A nanobody against the antitoxin subunit of a Desulfobacterales toxin-antitoxin system

The surface our nanobody covers is mostly helical, a strip of leucine, isoleucine and aromatic side chains with charged residues around it. It belongs to the antitoxin subunit of a toxin-antitoxin system from Desulfobacterales.

The target sequence: MSDLIKENFQKILQSLEMIKKRFETIKTPDDFVLSNEGITLLDSISMRLQVVGELLKKIDKHDNTFLNQYPSIEWQQIMRLRDIISHHYDSIDNEIVFDICTNHITKLETAIREILN

The starting nanobody: QVQLQESGGGLVQAGGSLRLSCVASGRTDIIDMMVWFRQAPGKERKFVAAIMGSMTFYAESVKGRFTISRDNAKNTVHLQMNSLKPEDTAVYYCHSLLRGSSEHYWGKGTQVTVSS

Predicted structure:
Amino acid sequence: MSDLIKENFQKILQSLEMIKKRFETIKTPDDFVLSNEGITLLDSISMRLQVVGELLKKIDKHDNTFLNQYPSIEWQQIMRLRDIISHHYDSIDNEIVFDICTNHITKLETAIREILN
Amino acid sequence: QVQLQESGGGLVQAGGSLRLSCVASGRTDIIDMMVWFRQAPGKERKFVAAIMGSMTFYAESVKGRFTISRDNAKNTVHLQMNSLKPEDTAVYYCHSLLRGSSEHYWGKGTQVTVSS
Repeated sequence: MSDLIKENFQKILQSLEMIKKRFETIKTPDDFVLSNEGITLLDSISMRLQVVGELLKKIDKHDNTFLNQYPSIEWQQIMRLRDIISHHYDSIDNEIVFDICTNHITKLETAIREILN
Repeated sequence: QVQLQESGGGLVQAGGSLRLSCVASGRTDIIDMMVWFRQAPGKERKFVAAIMGSMTFYAESVKGRFTISRDNAKNTVHLQMNSLKPEDTAVYYCHSLLRGSSEHYWGKGTQVTVSS
């Protein structure tokens, strides 16, 4: 595994850790939109998710066969999450972001830790 | 370029089930994500469920009760709705997002009414 691929996966893990920490106070999707603090968390988590997608694109551009070695992860769809988050309706953003944080972050984190080990 | 047609709505008693379908036609080869939205009378349109590849996403209010699935051979997305509640009463809309584009396509909607 090249140093560039390793470095980008490490940056992805840092972003996932930040997402998890920021999500700690969010109990329902409405928590993202009912206060200024919630809206700030929604925006910051959404930005981190976009960074994750961009870093995966950099890995894929560097070696377009690497991610194919781990077919249990939907890499192409994860790269497309920014298309859903950054250009869609506000109500979609908080519900989709909540579902991503609840149901998809841990699987991705676990897979990347295994790739790096 | 893409046409979406919903079906399967109707009147059902609380606790019942319905299965919605959304058939896509036209340039379906570039559809990347299919989404269900719903709009209750006097309310804003709200996200229900989405499917992108094998990844599925659910609004918290429907998780565990609704299941989204795709039949790519028929260009059809289904929403299986179980344990229906009166608050699920709405017009349900199918929506598509195209790969590499900001274009959005909407169906005309199908009415779901859940009586108590």

Numbering runs sequentially along each chain, without an antibody scheme. Every structure here is computed, and every verdict rests on predicted interface scores rather than measured affinities.

At the outset, the binder's CDR2 lies across target Glu74, Gln77, Leu81, Ile100 and His104. CDR1 meets Arg80 and Ile84, CDR3 reaches His88, and the framework covers Tyr89 through Phe98. A script chooses the substitutions, and we compare each candidate with its parent, the best design so far. The residues being replaced are always the binder's.

1. We begin with methionine in place of Phe57 and phenylalanine in place of Leu98. The candidate scores far below the parent, with no reliable pose. Phe57 lies against target Leu81, Ile100 and His104, while Leu98 has no lasting contact, so losing the flat ring is the likelier cause.

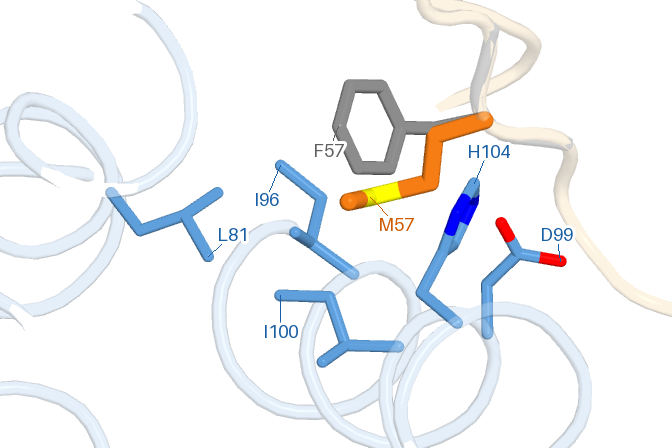
Methionine in place of Phe57, overlaid on the parent's pose near target Leu81, Ile100 and His104, with the old side chain gray, the new orange and the target blue. Each close-up shows one of several predicted models, with close polar atoms joined by dashes; the description keeps to bonds found in a majority of the models.

2. Next come glutamate in place of Asp32, proline in place of Thr56 and histidine in place of Leu97. This scores above the parent, and all three carry forward. The longer Glu32 keeps the salt bridge to target Arg80 and also reaches Ile84. Pro56 preserves a backbone hydrogen bond to target His104, and His97 trades packing on Ile84 and His88 for a hydrogen bond to His87. We cannot divide the credit.

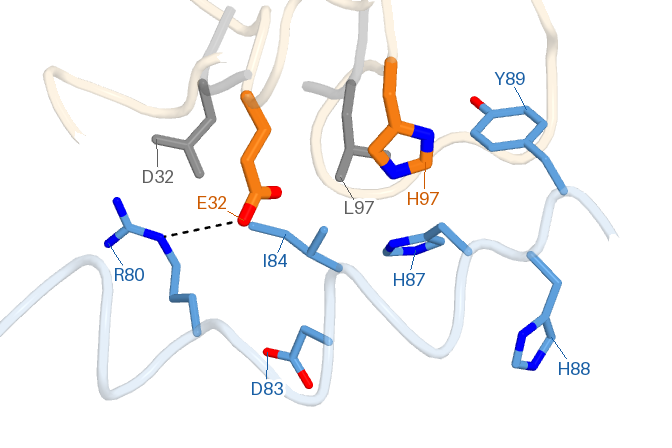
Histidine in place of Leu97 and glutamate in place of Asp32, with target Arg80, Ile84, His87 and His88.

3. With threonine in place of Ser54 and leucine in place of Pro56, the score falls far below the parent's. The hydrogen bonds to target Glu74 and His104 survive, but binder Met55 and Phe57 both leave Leu81, which suggests that CDR2 has shifted.

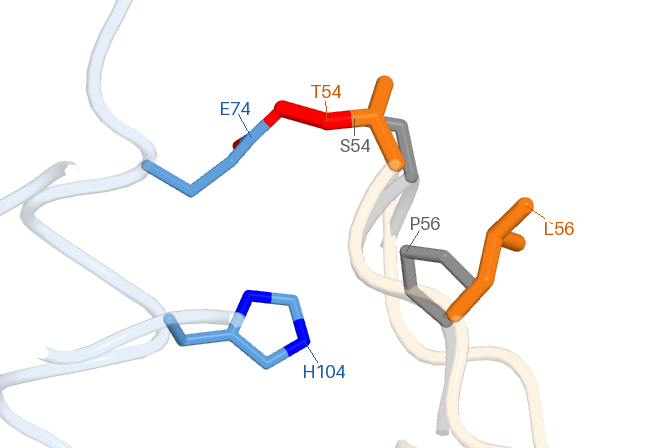
Threonine in place of Ser54 and leucine in place of Pro56, beside target Glu74 and His104.

4. Arginine in place of Gly53 and glutamate in place of Pro56 score about level with the parent, which stays. Arg53 adds a salt bridge to target Glu74, and Glu56 keeps the backbone bond to His104. Binder Met55 loses Leu81, however, perhaps offsetting the new charge pair.

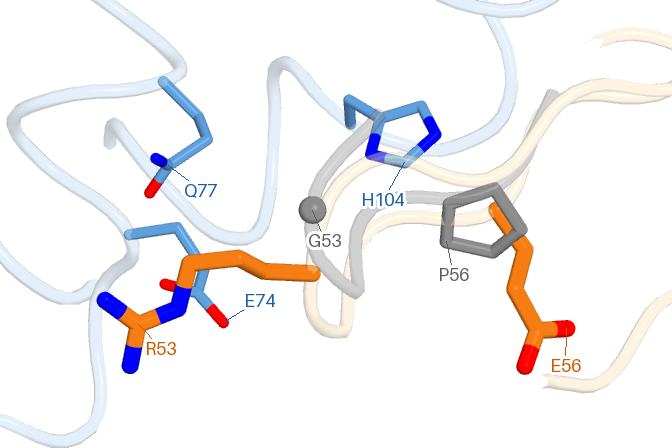
Arginine in place of Gly53 and glutamate in place of Pro56, with target Glu74, Gln77 and His104.

5. Now take arginine in place of Phe57 and glycine in place of Ser101. The result is far below the parent, and its pose is uncertain. Ser101 only grazes target His87, so suspicion falls on putting a charge among the target's Leu81, Ile96 and Ile100.

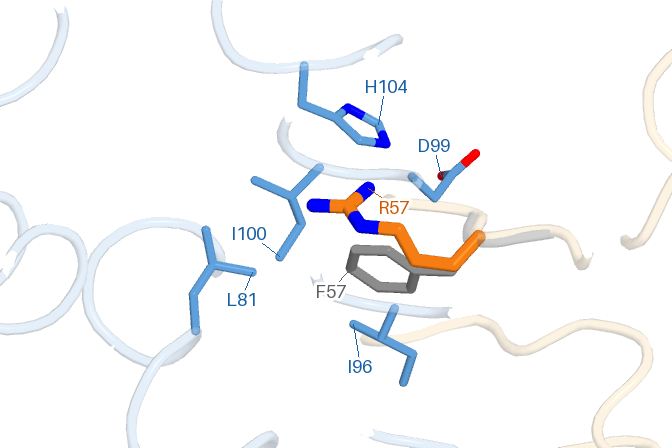
Arginine in place of Phe57, overlaid on the parent's pose near target Leu81, Ile96 and Ile100.

6. Leucine in place of Met52 and leucine in place of Met55 score above the parent, and both are kept. Leu52 adds target Leu81 to its contacts with Gln77 and Ile84, while Leu55 gives up Gln77 and Leu81 to lie against Glu74 and His104. Binder Met33 and Val35 now reach Tyr89. Leucine, hydrophobic but less flexible than methionine, may seat the loop better.

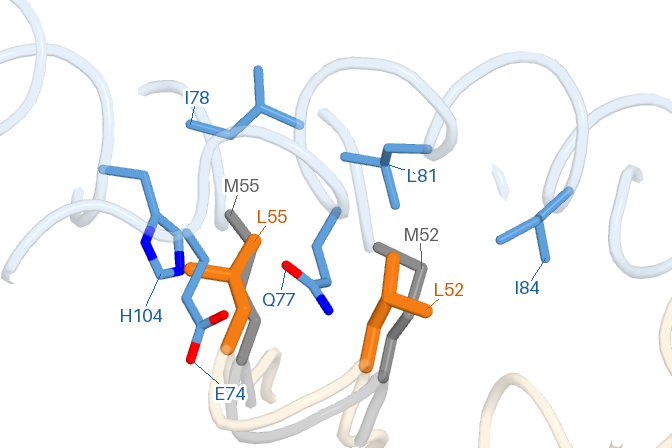
Leucine in place of Met52 and Met55, with target Glu74, Gln77, Leu81, Ile84 and His104.

7. Tyrosine in place of Glu32, with tyrosine in place of Ala59, lands far below the parent and gives no dependable pose. The salt bridge to target Arg80 is no longer possible, and a large ring may not fit where alanine just brushes Glu95.

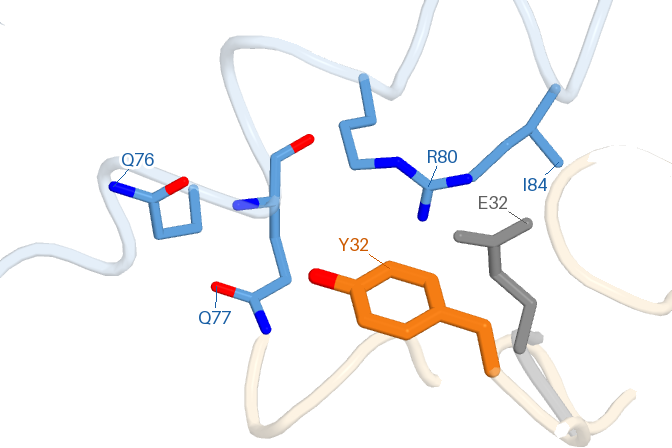
Tyrosine in place of Glu32, overlaid on the parent's pose near target Arg80 and Ile84.

8. Here we have arginine in place of Gly53 and proline in place of Tyr58. They score far below the parent, without a settled pose. An earlier parent tolerates Arg53, which points toward the proline. Tyr58 makes a backbone hydrogen bond to target Asp99, and proline both lacks an amide hydrogen and constrains the chain.

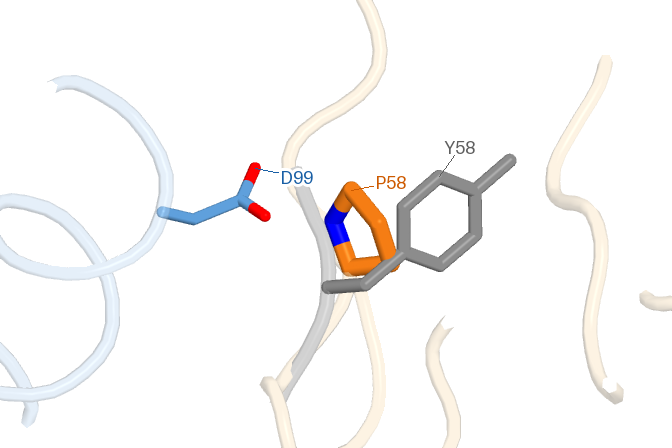
Proline in place of Tyr58, overlaid on the parent's pose beside target Asp99.

9. Alanine in place of Leu52, leucine in place of His97 and serine in place of the binder's His104 put us far below the parent. No pose is convincing. Alanine is probably too short to cover target Leu81 and Ile84, and we also remove histidines that touch His88 and, in the case of His97, now bond to Tyr89.

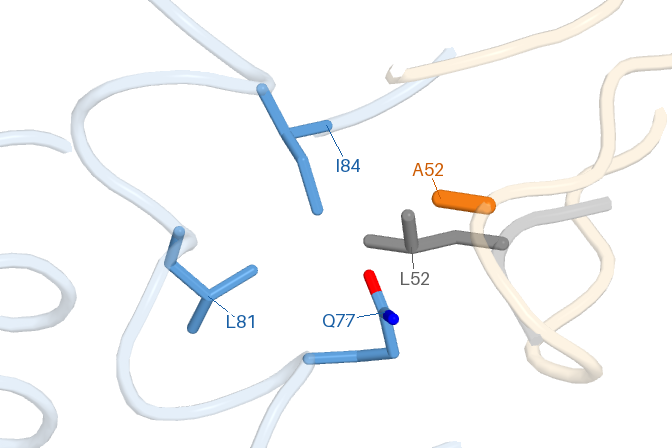
Alanine in place of Leu52, with target Gln77, Leu81 and Ile84.

10. This candidate has isoleucine in place of Met33, asparagine in place of Phe57 and lysine in place of Ala59. It scores far below the parent and cannot be placed reliably. Small, polar asparagine seems a poor cover for the hydrophobic patch under Phe57, though replacing Met33, which touches target Ile84 and Tyr89, may also matter.

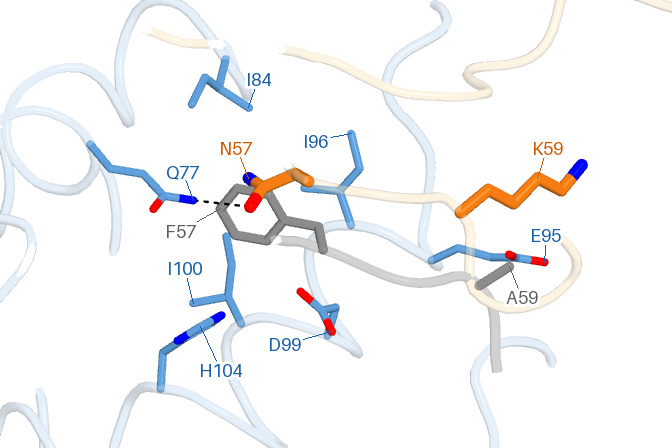
Asparagine in place of Phe57 and lysine in place of Ala59, with target Glu95, Ile96, Ile100 and His104.

11. For glutamine in place of Pro56 and glutamate in place of Arg99, the score is far below the parent's. Glu99 turns a like-charge encounter with target Arg80 into a salt bridge, and Gln56 keeps the backbone bond. Yet binder Leu52 leaves Leu81, and His95 loses its hydrogen bond to Tyr89. The charge pair apparently cannot compensate.

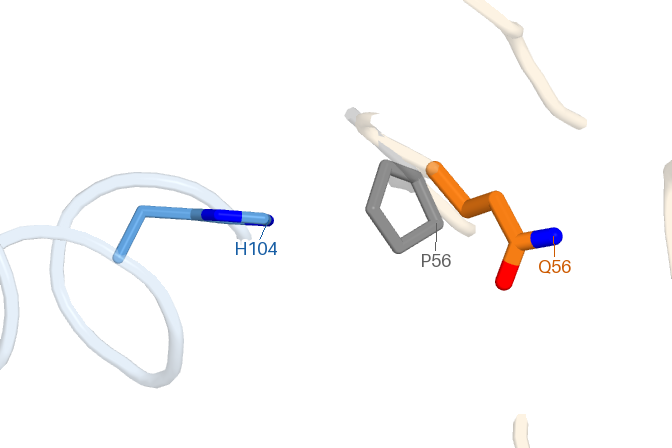
Glutamine in place of Pro56, beside target His104.

12. Consider glutamine in place of Leu52, tyrosine in place of Phe57 and asparagine in place of Ser96. Together they score far below the parent. Gln52 bonds to the backbone of target Gln77 but abandons Leu81 and Ile84, and Tyr57 moves from Leu81 to Ile84. Asn96 has no stable contact. Added polarity around Leu81 is a plausible cause.

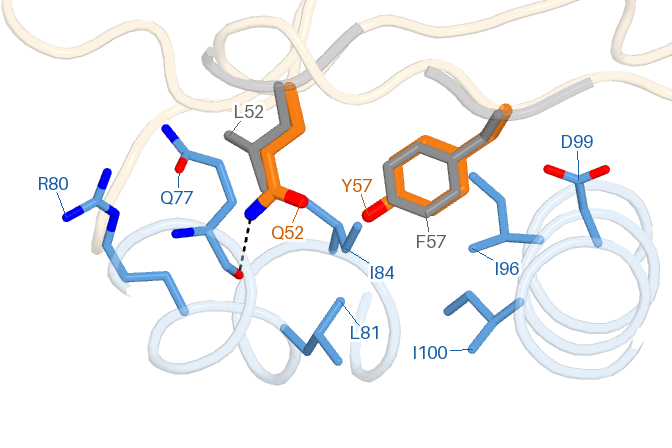
Tyrosine in place of Phe57 and glutamine in place of Leu52, with target Gln77, Leu81, Ile84 and Ile100.

13. Methionine in place of Leu55, leucine in place of Phe57 and leucine in place of Tyr58 come in far below the parent. Met55 loses target Glu74, while Leu58 retains the backbone bond to Asp99. Leu57 keeps Ile96 but misses Leu81, Ile100 and His104, so hydrophobicity without the ring's breadth seems insufficient.

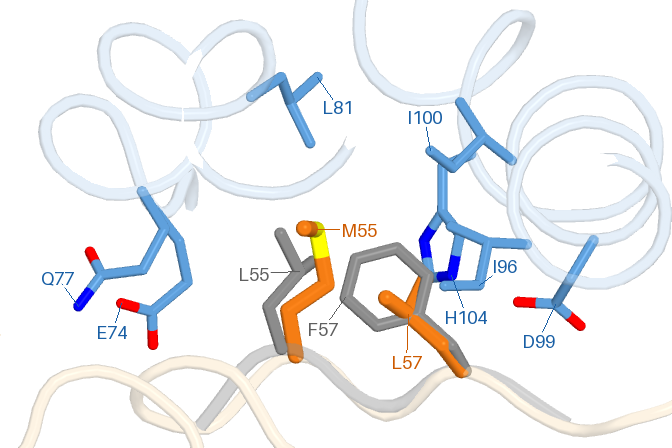
Leucine in place of Phe57 and methionine in place of Leu55, with target Glu74, Leu81, Ile96, Ile100 and His104.

14. We turn to phenylalanine in place of Glu32, serine in place of Tyr58 and leucine in place of Ala59. The candidate scores far below the parent, with its pose unresolved. As in candidate 7, we remove the acid facing target Arg80 and enlarge residue 59 together, so the effects remain entangled.

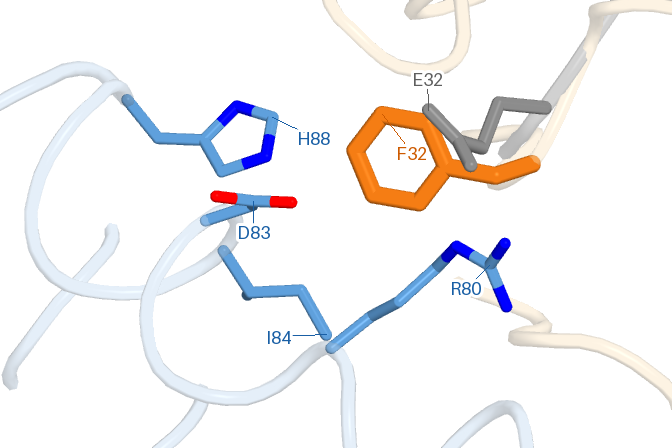
Phenylalanine in place of Glu32, near target Arg80, Asp83 and Ile84.

15. Glutamine in place of Ser54 and histidine in place of Tyr58 score above the parent, and this becomes the new parent. Gln54 rests against target Glu74 without serine's hydrogen bonds, and His58 scarcely reaches Asp99. The binder's His104 gains a hydrogen bond to target His88, but the contacts do not clearly explain the gain.

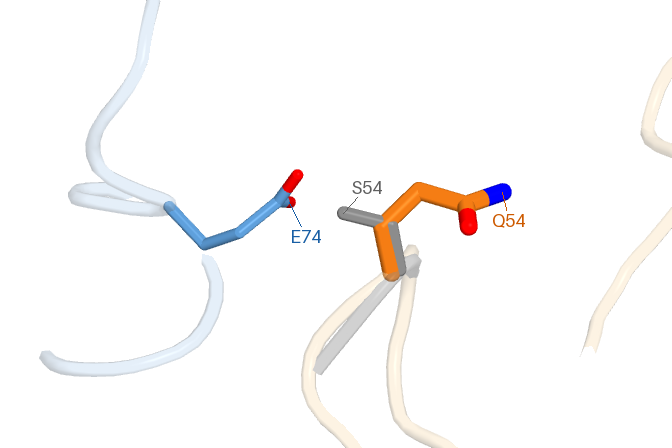
Glutamine in place of Ser54, beside target Glu74.

16. Asparagine in place of Gly53 and proline in place of Leu55 drop the score far below the parent's, leaving no trustworthy pose. Leu55 lies against target Glu74 and His104. Proline shortens that side chain and, directly before Pro56, may distort the turn.

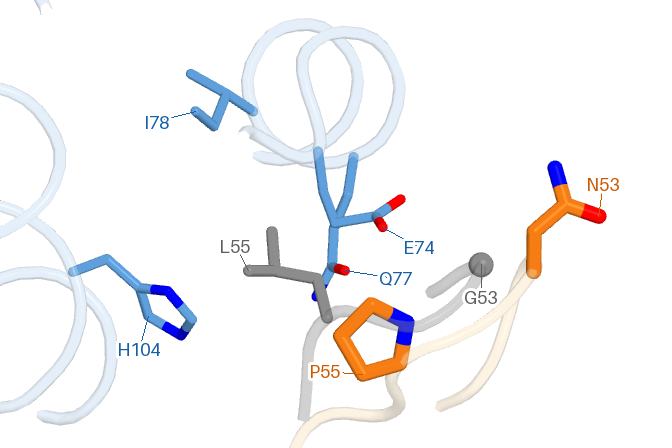
Proline in place of Leu55 and asparagine in place of Gly53, with target Glu74, Gln77 and His104.

17. With isoleucine in place of Pro56 and phenylalanine in place of the binder's His104, the candidate scores far below the parent. Ile56 keeps the backbone bond to target His104 but loses proline's packing there. Phe104 cannot hydrogen-bond to target His88, and binder His97 loses its bond to Tyr89, suggesting that this region prefers polar rings.

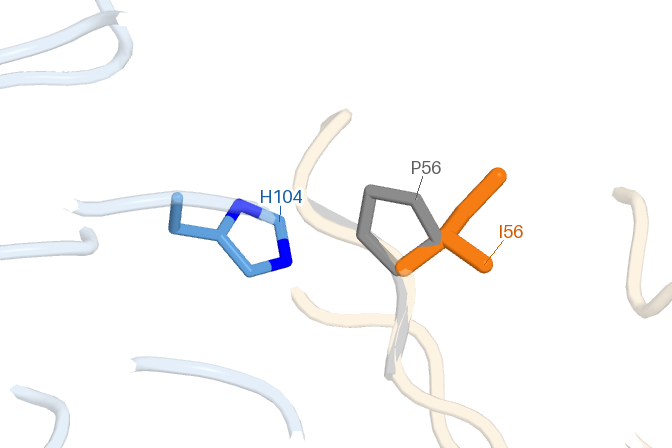
Isoleucine in place of Pro56, beside target His104.

18. Phenylalanine in place of His95 and tyrosine in place of Ser101 score below the parent. His95 both touches and hydrogen-bonds to target Tyr89, whereas neither new ring holds a contact. Binder Met33 and Val35 lose Tyr89 too, so the histidine may help position it.

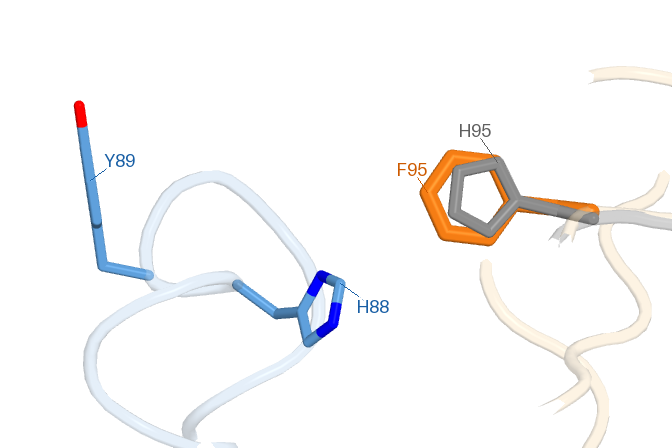
Phenylalanine in place of His95, near target His88 and Tyr89.

19. Lysine in place of Glu32 and proline in place of Ser96 score far below the parent. Lys32 finds a salt bridge with target Asp83 but brings positive charge close to Arg80, a likely penalty. Pro96 gains a backbone bond to Tyr89, while binder Met33 and Val35 lose that residue and Leu52 loses Leu81.

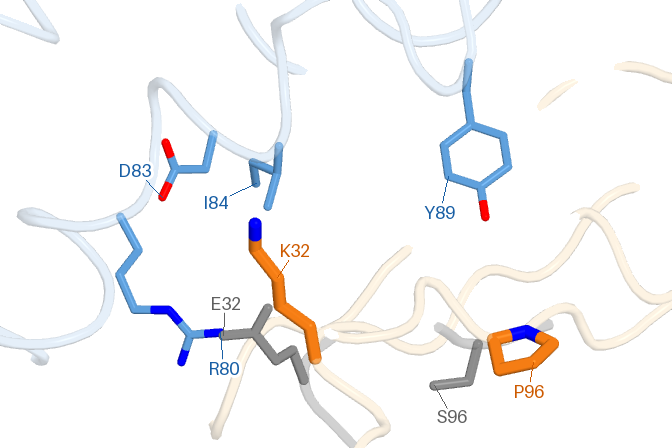
Lysine in place of Glu32 and proline in place of Ser96, with target Arg80, Asp83 and Tyr89.

The best design overall is candidate 15, which scores far above the start and has a confident predicted interface. It carries Glu32, Leu52, Gln54, Leu55, Pro56, His58 and His97.

Its sequence: QVQLQESGGGLVQAGGSLRLSCVASGRTDIIEMMVWFRQAPGKERKFVAAILGQLPFHAESVKGRFTISRDNAKNTVHLQMNSLKPEDTAVYYCHSHLRGSSEHYWGKGTQVTVSS

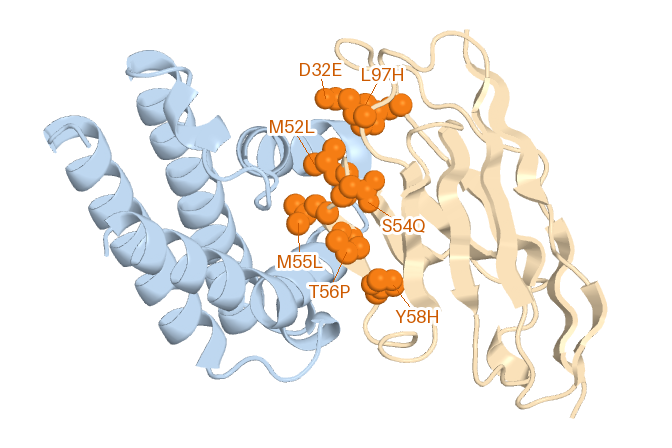
The final complex, with the target pale blue, the binder pale orange and side chains that differ from the start as orange spheres.

So what does this target want? Since the substitutions come in groups, our answer is an inference. The predictions favor hydrophobic cover for target Leu81, Ile84, Ile96 and Ile100, supplied chiefly by binder Leu52 and Phe57. They favor an acid at binder position 32 facing Arg80, and histidines at 95, 97 and 104 bonding to target Tyr89 and His88, with Met33 and Val35 alongside. Binder Leu55 and Pro56 lie against target His104, while framework Phe37, Phe47 and Glu60 cover the stretch from Ile92 to Phe98.

The predictions disfavor replacing Phe57, shrinking Leu52 or making it polar, putting a ring or positive charge at 32, enlarging Ala59, and placing proline at 55 or 58. Above all, they favor keeping Leu81 and Tyr89 covered over gaining a salt bridge elsewhere.